# Tuning a nanobody against an AMP-binding protein

The surface this nanobody covers includes a helix, a short strand and the loops around them, with hydrophobic patches bordered by lysines. It belongs to an AMP-binding protein from Bacillota, and the sequence may represent just one domain.

Target: MVDIFEEQVRKNPNNIAVIYEKERLTYRELNEKANILAQKLRGMGIKPDDFVAIAAQKSLEMVIGILGVIKAGGAYVPIDPKYPQERILYILSDCKPKSFINI

Starting nanobody: QVQLVESGGGLVQAGGSLRLSCAASGFTFNLAIFHWYRQAPGKEREWVAAILIVGGSTHYADSVKGRFTISRDNAKNTVYLQMNSLKPEDTAVYYCNVQILLSDFLVKDYWGQGTQVTVSS

Folding the sequences together gives this model.
């Protein structure tokens, strides 16, 4: 999955990769944002069984977060903004994430 | 206003122990992950340990596992780092970091000012 994405970045860096409402990112822009995040996560020694929690209102931030975690070699857990706090606390207690994503 | 104040640093001989504290204020403690980072002179900041406040689960860098223990006191809004069997390589400024999930689902990072730990051989 990441390798297919990175192939598109090489071939079509200026093409639009994601659109959410009136916002858009090219393949280059998305890759740059995901790599910054991935480098931060790799600095924590993320392993395949380490969870990183992604809480984002916009699908752009969610996509950046997912790609960043995958590029770092970890596992992601999405936090839906519509969940009540009680459900969010349950998810955190179950997954025991090592970090949140700050995008 | 979120504030983090680290304390407990100092000079200690190799093999010794120190306990760092990070007193936190200005936010809801439960939706937070705390981290300790450290930075030695001329080196990049290095992650050390994390604690998820809900449930209290912990994570450690391999270099400190078995020697350091991160913990929390929810009544005092404080996170600790118990450092045992200290080595000269542990010499650094230690920073408390908190990641907070806010009500609008933004995650914010906050940093303390740091506390110096010096381990003499």
């Amino acid at each position: 999955m990441v390798d297919i994405f990175e192939e598109q970045v090489r071939k079509n860096p200026n093409n639009i990769a994601v659109i959410y409402e009136k916002e858009r990112l090219t393949y280059r822009e998305l890759n740059e944002k995901a790599n910054i995040l991935a480098q931060k996560l790799r600095g924590m020694g993320i392993k395949p069984d380490d969870f990183v929690a992604i809480a984002a209102q916009k699908s752009l931030e969610m996509v950046i977060g997912i790609l960043g975690v995958i590029k770092a070699g970890g596992a992601y857990v999405p936090i839906d903004p519509k969940y009540p706090q009680e459900r969010i606390l349950y998810i955190l207690s179950d997954c025991k994430p090592k970090s949140f994503i700050n995008i | 206003q979120v504030q983090l104040v680290e304390s407990g640093g100092g000079l200690v001989q190799a093999g010794g122990s120190l306990r760092l504290s990070c007193a936190a204020s200005g936010f809801t403690f439960n939706l937070a992950i705390f981290h300790w980072y450290r930075q030695a002179p001329g080196k990049e900041r290095e992650w050390v340990a994390a604690i998820l406040i809900v449930g209290g689960s912990t994570h450690y860098a391999d270099s400190v596992k078995g020697r350091f223990t991160i913990s929390r006191d929810n009544a005092k809004n404080t996170v600790y780092l118990q450092m045992n069997s200290l080595k000269p390589e542990d010499t650094a400024v230690y920073y408390c970091n908190v990641q907070i999930l806010l009500s609008d689902f933004l995650v914010k990072d906050y940093w303390g000012q740091g506390t110096q730990v010096t381990v003499s051989s």

Numbering runs sequentially along each chain and follows no antibody scheme. All structures and effects here come from computation, and none has been measured in the laboratory.

Each round makes substitutions in the template, the best nanobody so far, and is compared with it. Only an improvement replaces the template.

## 1. What does L52Y+L101F do?

Predicted affinity falls sharply. In the template, CDR2's L52 rests against target L92 and K96, while CDR3's L101 meets target F100. Aromatic rings may crowd these sites, but the variant cannot be placed reliably, so neither substitution can be singled out. The starting design remains the template.

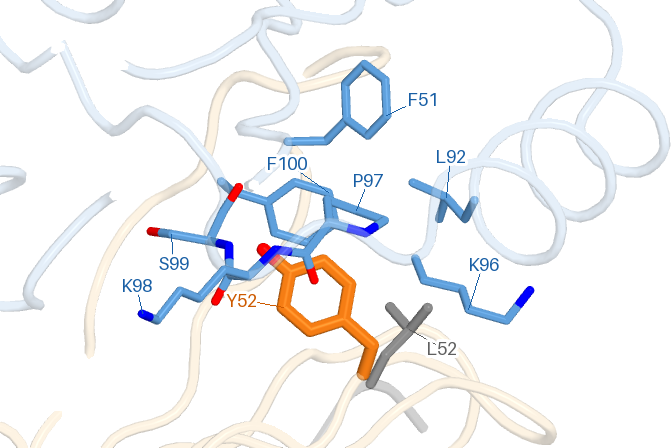
L52Y, overlaid on the earlier pose near target L92, K96 and F100, has its old side chain in gray, its new one in orange and the target residues in blue. Here and below, any dashes link polar atoms that lie close in one sampled model; the text goes by what most predictions agree on, which may be fewer bonds.

## 2. How does F105Y+D109E fare?

Predicted affinity increases, and both CDR3 substitutions enter the template. F105 lay against target P81 and I88; tyrosine keeps P81 and trades I88 for Q57 and D80, polar neighbors that plausibly suit its hydroxyl. D109 only grazed target K40, whereas the longer glutamate forms a salt bridge with it. Either change could supply the gain.

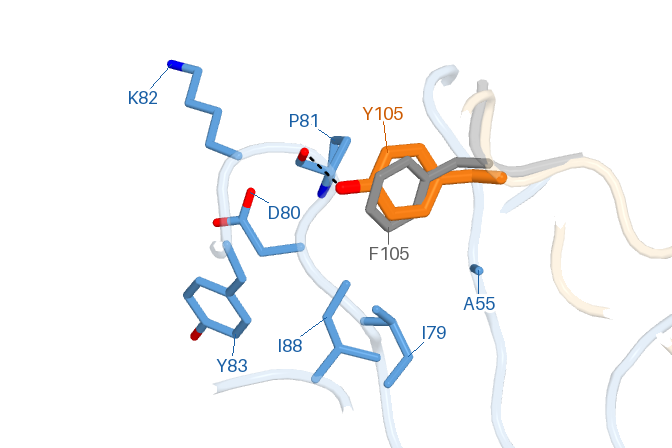
F105Y is shown with target D80, P81 and I88.

## 3. What follows from L52M+L106G?

The modelled interaction gets much weaker, and the pair is dropped. L52 in CDR2 touches target L92, while L106 in CDR3 has no lasting contact. Methionine gives up leucine's branched shape and glycine loosens the backbone, but without a dependable pose the cause stays open.

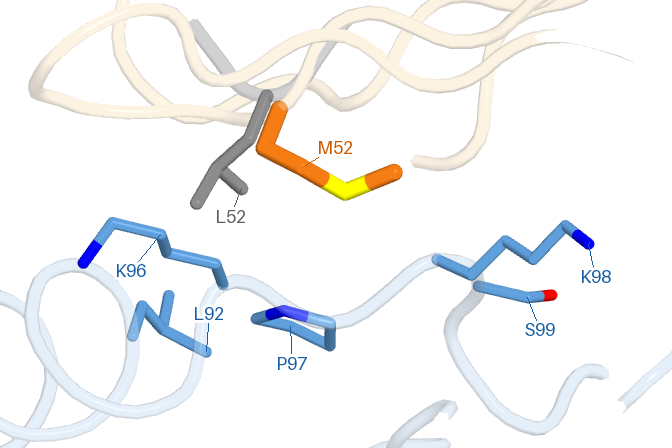
L52M is overlaid on the earlier pose beside target L92, K96 and P97.

## 4. What about L31I+A32V+V107I?

This trio is predicted to impair binding severely and is set aside. In CDR1, L31 meets Q85 and L89 on the target helix, and A32 brushes target F100. CDR3's V107 lies along target F100, I101 and N102. All the replacements branch close to the backbone, and new branching could strain CDR1, though no trustworthy pose confirms this.

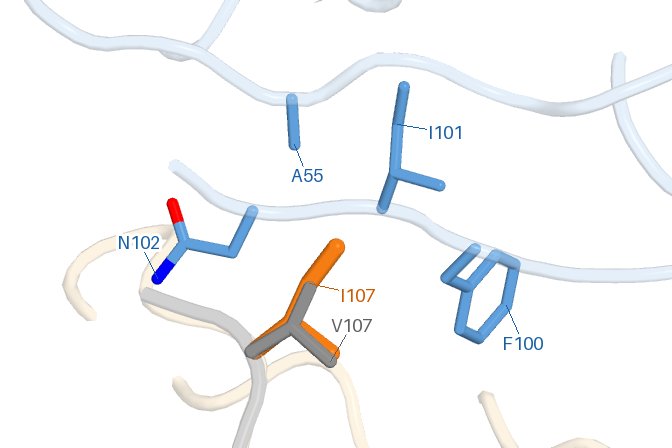
V107I appears with target A55, F100, I101 and N102.

## 5. How does A32S+Y105G compare?

Predicted affinity drops steeply, so the template stands. Glycine removes the ring that touches target Q57, D80 and P81, while serine adds polarity near target F100. Losing that ring is a plausible cost, but the variant's placement is too uncertain to tell.

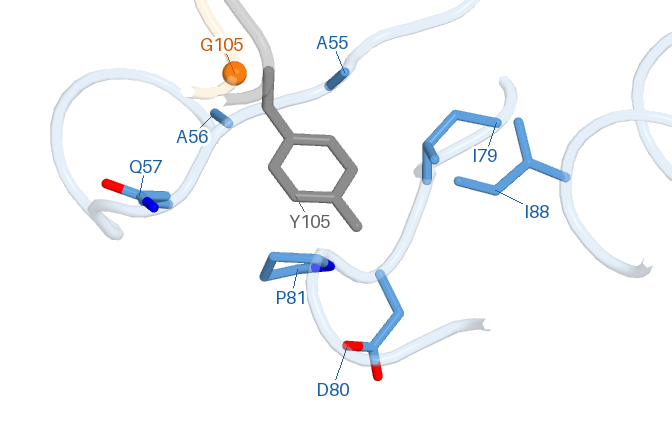
Y105G is overlaid on the earlier pose near target Q57, D80 and P81.

## 6. What comes of A32P+S57N+Y105P?

The combination is expected to hurt badly and is not kept. Neither proline holds a steady contact, and binder I33 loses target P97. CDR2's N57 meets target K96 just as serine did. Binder L106 now reaches target A55, A56 and P81, suggesting that proline's rigid backbone reshapes CDR3 without making up for the losses.

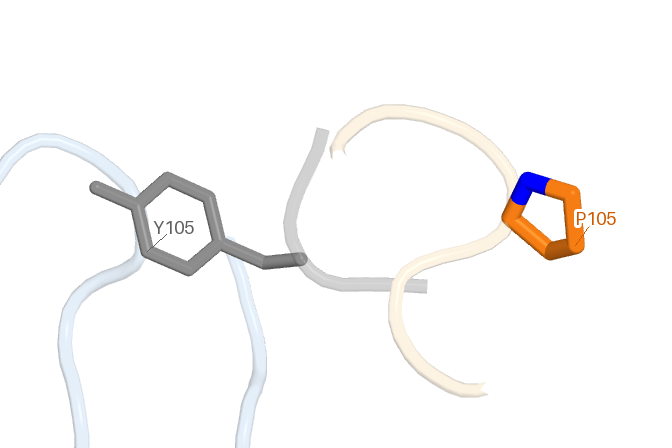
Y105P is shown with the old binder overlaid on the new pose and no target residue near enough to draw.

## 7. What is the effect of A32I+Y105D?

Predicted affinity decreases greatly, leaving the template unchanged. Aspartate would put a negative charge where tyrosine meets target D80, and isoleucine adds bulk near target F100. Repulsion and crowding are both possible, though no reliable pose emerges to test them.

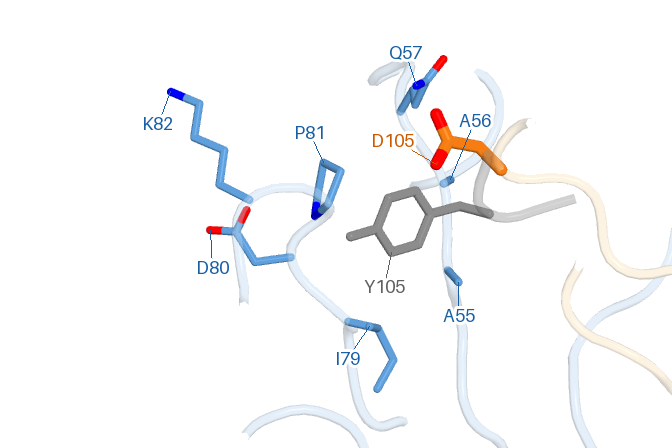
Y105D is overlaid on the earlier pose by target Q57, D80 and P81.

## 8. Where does A32L+L52W+V54L lead?

The modelled interaction becomes far weaker, and the variant is discarded. CDR2's L52 and V54 touch L92 and L89 of the target helix, with CDR1's A32 close to target F100. Enlarging all of them may overfill the interface, although the complex cannot be modelled with confidence.

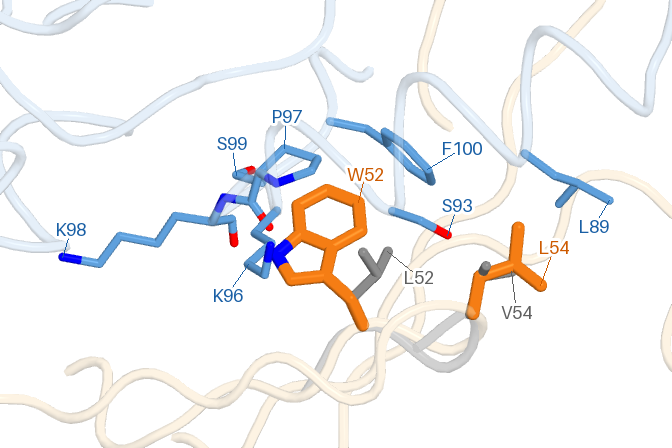
L52W+V54L is overlaid on the earlier pose near target L89, S93 and K96.

## 9. What happens with L31H+L101G+Y105L?

Predicted affinity plunges, and the template stays. Histidine brings polarity beside target L89, glycine removes the side chain touching target F100, and leucine replaces the ring at target P81. Several hydrophobic contacts are at risk together, and no credible pose shows which matters.

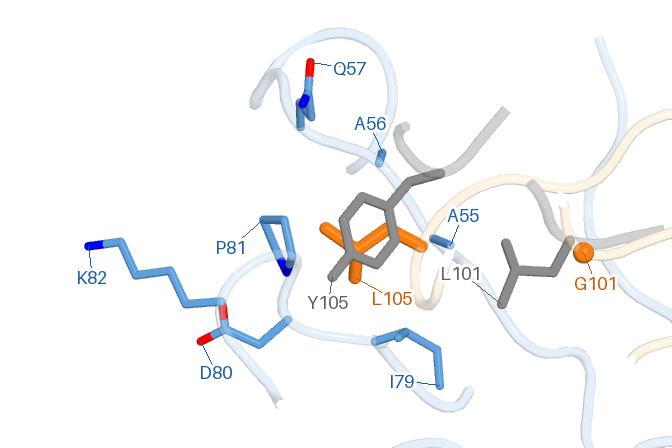
Y105L+L101G is overlaid on the earlier pose with target A55, Q57 and P81.

## 10. How does D104S+Y105I+E109D perform?

These CDR3 substitutions are predicted to impair binding heavily and go no further. D104 has no stable contact in this template, but Y105 sits against target P81 and E109 pairs with target K40. Losing the ring and shortening the acid could undo the gain of round 2, though the variant's pose is unresolved.

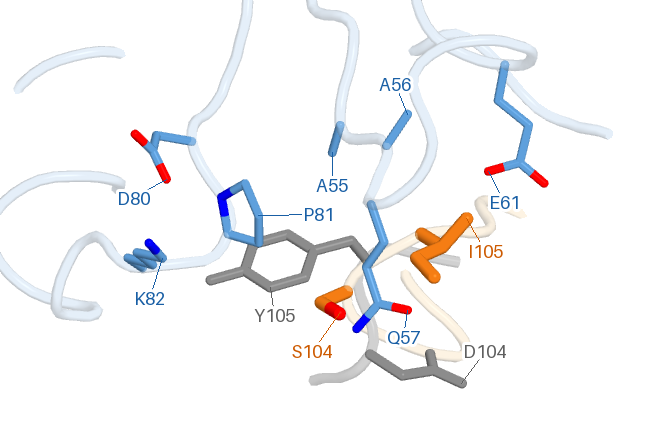
Y105I+D104S is overlaid on the earlier pose near target Q57, D80 and P81.

## 11. What does Y105M+V107I bring?

Predicted affinity is about level, so the template is retained. Methionine gives up target Q57 and D80 but touches P81 and I88, as the original phenylalanine did. A ring therefore seems dispensable here. I107 keeps valine's contacts and adds target A55, which hints that the CDR1 substitutions caused the trouble in round 4.

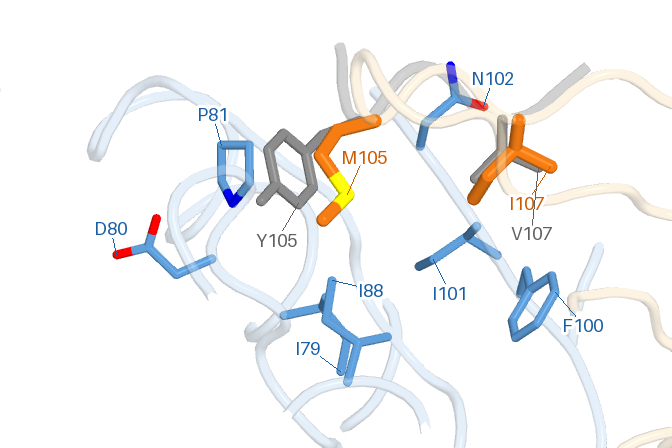
Y105M+V107I is shown with target P81, I88, F100 and N102.

## 12. And L52R+Y105L?

This pair is expected to hurt greatly and is left behind. Arginine puts a positive charge beside hydrophobic target L92 and near K96, while leucine may fit target P81 less well than a ring or flexible methionine. Both ideas are tentative, since no convincing pose is found.

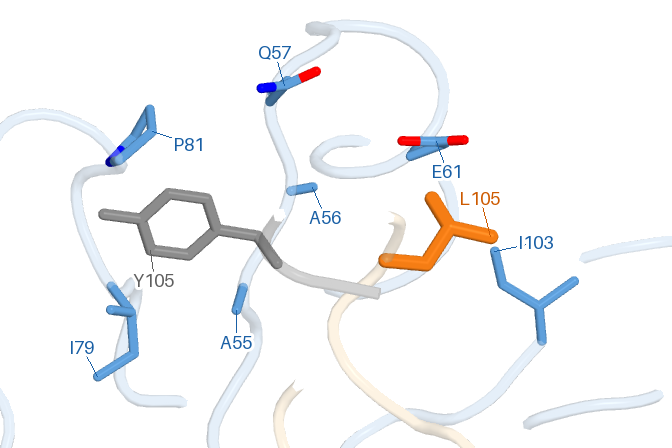
Y105L is overlaid on the earlier pose beside target Q57, I79 and P81.

## 13. What results from L101F+Y105H?

The modelled interaction is essentially as strong as before, and the template holds. Where leucine touched target F100, F101 also reaches A55, I79, I88 and L92. H105 hydrogen-bonds to the backbone of target P81 and touches K82. Binder V54 gains target S93, but binder H59 loses its hydrogen bond to target K96, so the changes may cancel. Room for F101 makes L52Y the likelier problem in round 1.

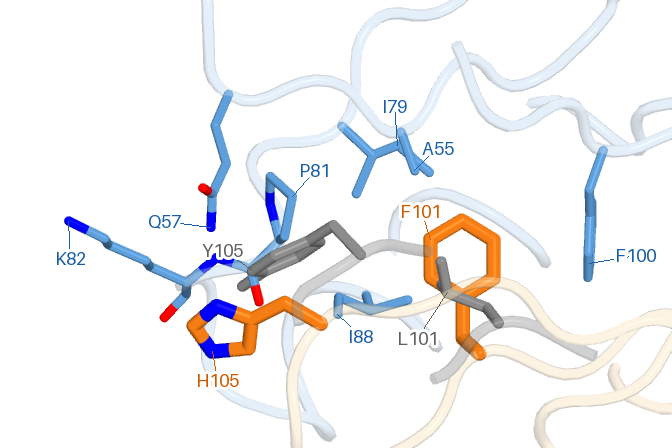
Y105H+L101F appears among target P81, K82, I88 and F100.

## 14. What does G55F+D104R+L106G change?

Predicted affinity rises, and this becomes the template. None of the replaced residues had a steady contact. F55 in CDR2 now covers L89, L92 and S93 on the target helix, a largely greasy patch suited to a ring. R104 hydrogen-bonds through its backbone to target Q57 and P81, so its charge may be incidental. G106 skims target A55 and P81 and perhaps lets CDR3 bend closer.

Meanwhile, binder L31 loses target L89 and binder Y105 loses target P81. The credit cannot be divided, but the presence of L106G here casts suspicion on L52M in round 3.

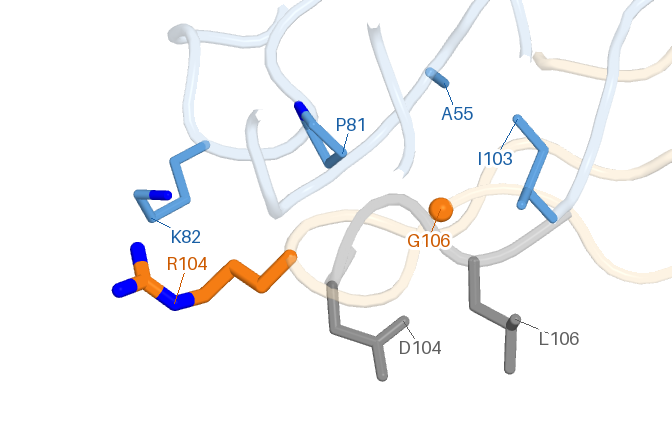
D104R+L106G is shown with target A55, P81 and K82.

## 15. How does H59V+V107Y turn out?

Predicted affinity falls a long way, and neither substitution is adopted. CDR2's H59 hydrogen-bonds to the backbone of target K96, which a valine side chain cannot do. Tyrosine may be too large for V107's place along target F100, I101 and N102. With no secure pose, these remain inferences.

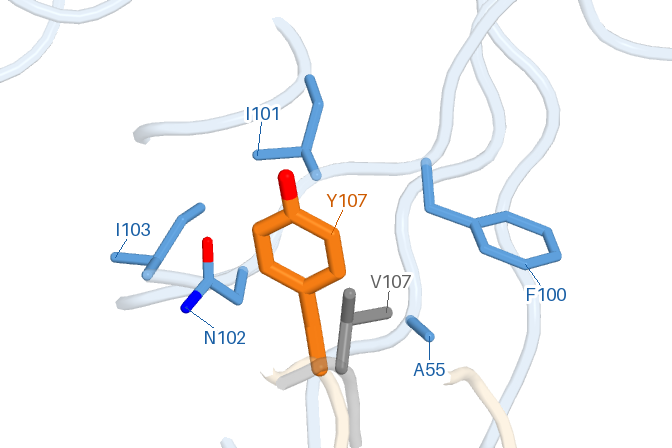
V107Y is overlaid on the earlier pose by target F100, I101 and N102.

## 16. What is the outcome of R104K+V107R?

The modelled interaction gets weaker, so the template is kept. K104 lacks arginine's backbone bonds to target Q57 and P81. R107 loses valine's hydrophobic contacts and its backbone bond to target N102, which binder K108 now touches. A long, charged side chain at 107 may push CDR3 out of position.

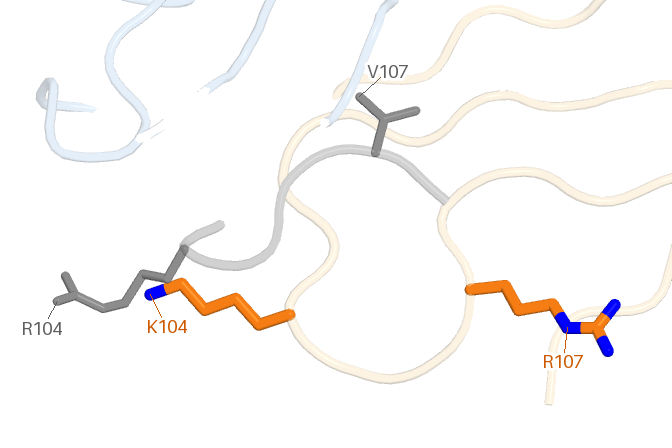
V107R+R104K is shown with the old binder overlaid on the new pose and no target residue within drawing range.

## 17. What do we get from L52M+S57T+L101I?

Predicted affinity decreases sharply, and the variant is passed over. Position 52 moves from target K96 to L92 and P97. T57 keeps target K96, I101 keeps target I88 and F100, and binder L31 regains target L89. These contacts do not explain the loss, although L52M also featured in round 3.

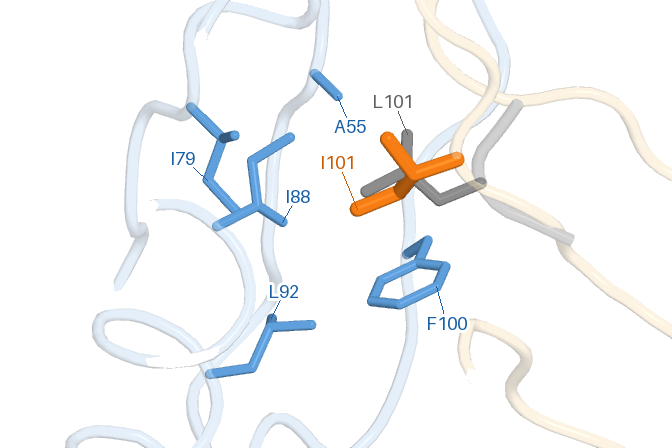
L101I is drawn with target I88, L92 and F100.

## 18. What does H59W+Q99Y do?

The pair is predicted to impair binding strongly and is not carried forward. W59 spreads over target K96, P97 and K98 but lacks histidine's hydrogen bond. In CDR3, Y99 still touches target F100, yet exchanges glutamine's bonds to target S99 and the F100 backbone for one to K40. Binder H35 and S57 also lose their contacts. Added bulk seems a poor substitute for well-placed polar groups.

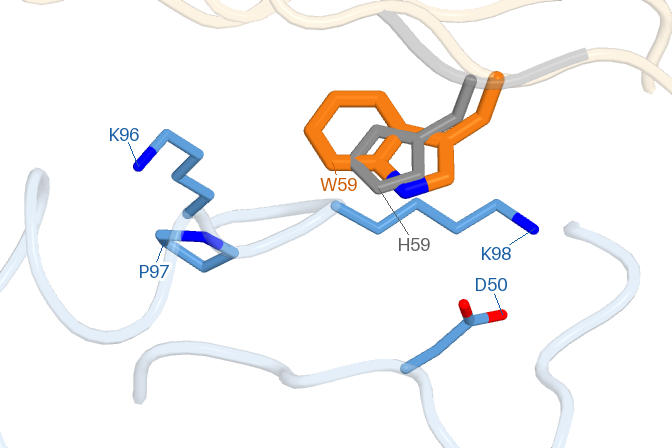
H59W is shown beside target K96, P97 and K98.

## What does this target want from a binder?

The best design comes from round 14 and carries G55F+D104R+F105Y+L106G+D109E. Its predicted binding is far better than that of the starting nanobody, with moderate confidence in the modelled interface.

Final nanobody: QVQLVESGGGLVQAGGSLRLSCAASGFTFNLAIFHWYRQAPGKEREWVAAILIVFGSTHYADSVKGRFTISRDNAKNTVYLQMNSLKPEDTAVYYCNVQILLSRYGVKEYWGQGTQVTVSS

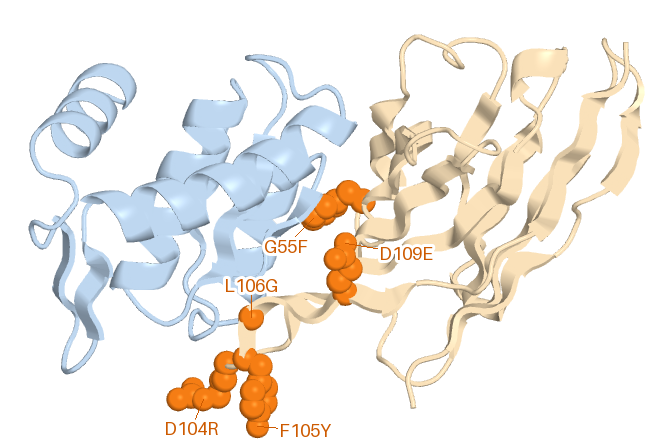
The final complex shows the target in pale blue, the binder in pale orange and the side chains that differ from the start as orange spheres.

The predictions favor hydrophobic cover for the target helix, supplied by binder V54 and F55. Around target F100 they favor the nonpolar I33, L101 and V107, with phenylalanine at 101 and isoleucine at 107 tolerated in combination with other changes. Framework W47 rests against target M44 and K98, and framework D62 forms a salt bridge with target K47.

They also favor keeping the hydrogen bonds of binder H59 and Q99 along target K96 to F100, and a CDR3 whose backbone reaches target Q57, P81 and N102. Position 105 accommodates tyrosine, phenylalanine, methionine or histidine, although neither Y105 nor E109 has a steady contact in the final model.

The predictions argue against replacing binder L31, A32, L52 or H59, against tyrosine or arginine at 107, and against glycine, proline, aspartate, leucine or isoleucine at 105. Each of these was tried only alongside other substitutions, so the recurring patterns at 32 and 52 carry more weight than any single result.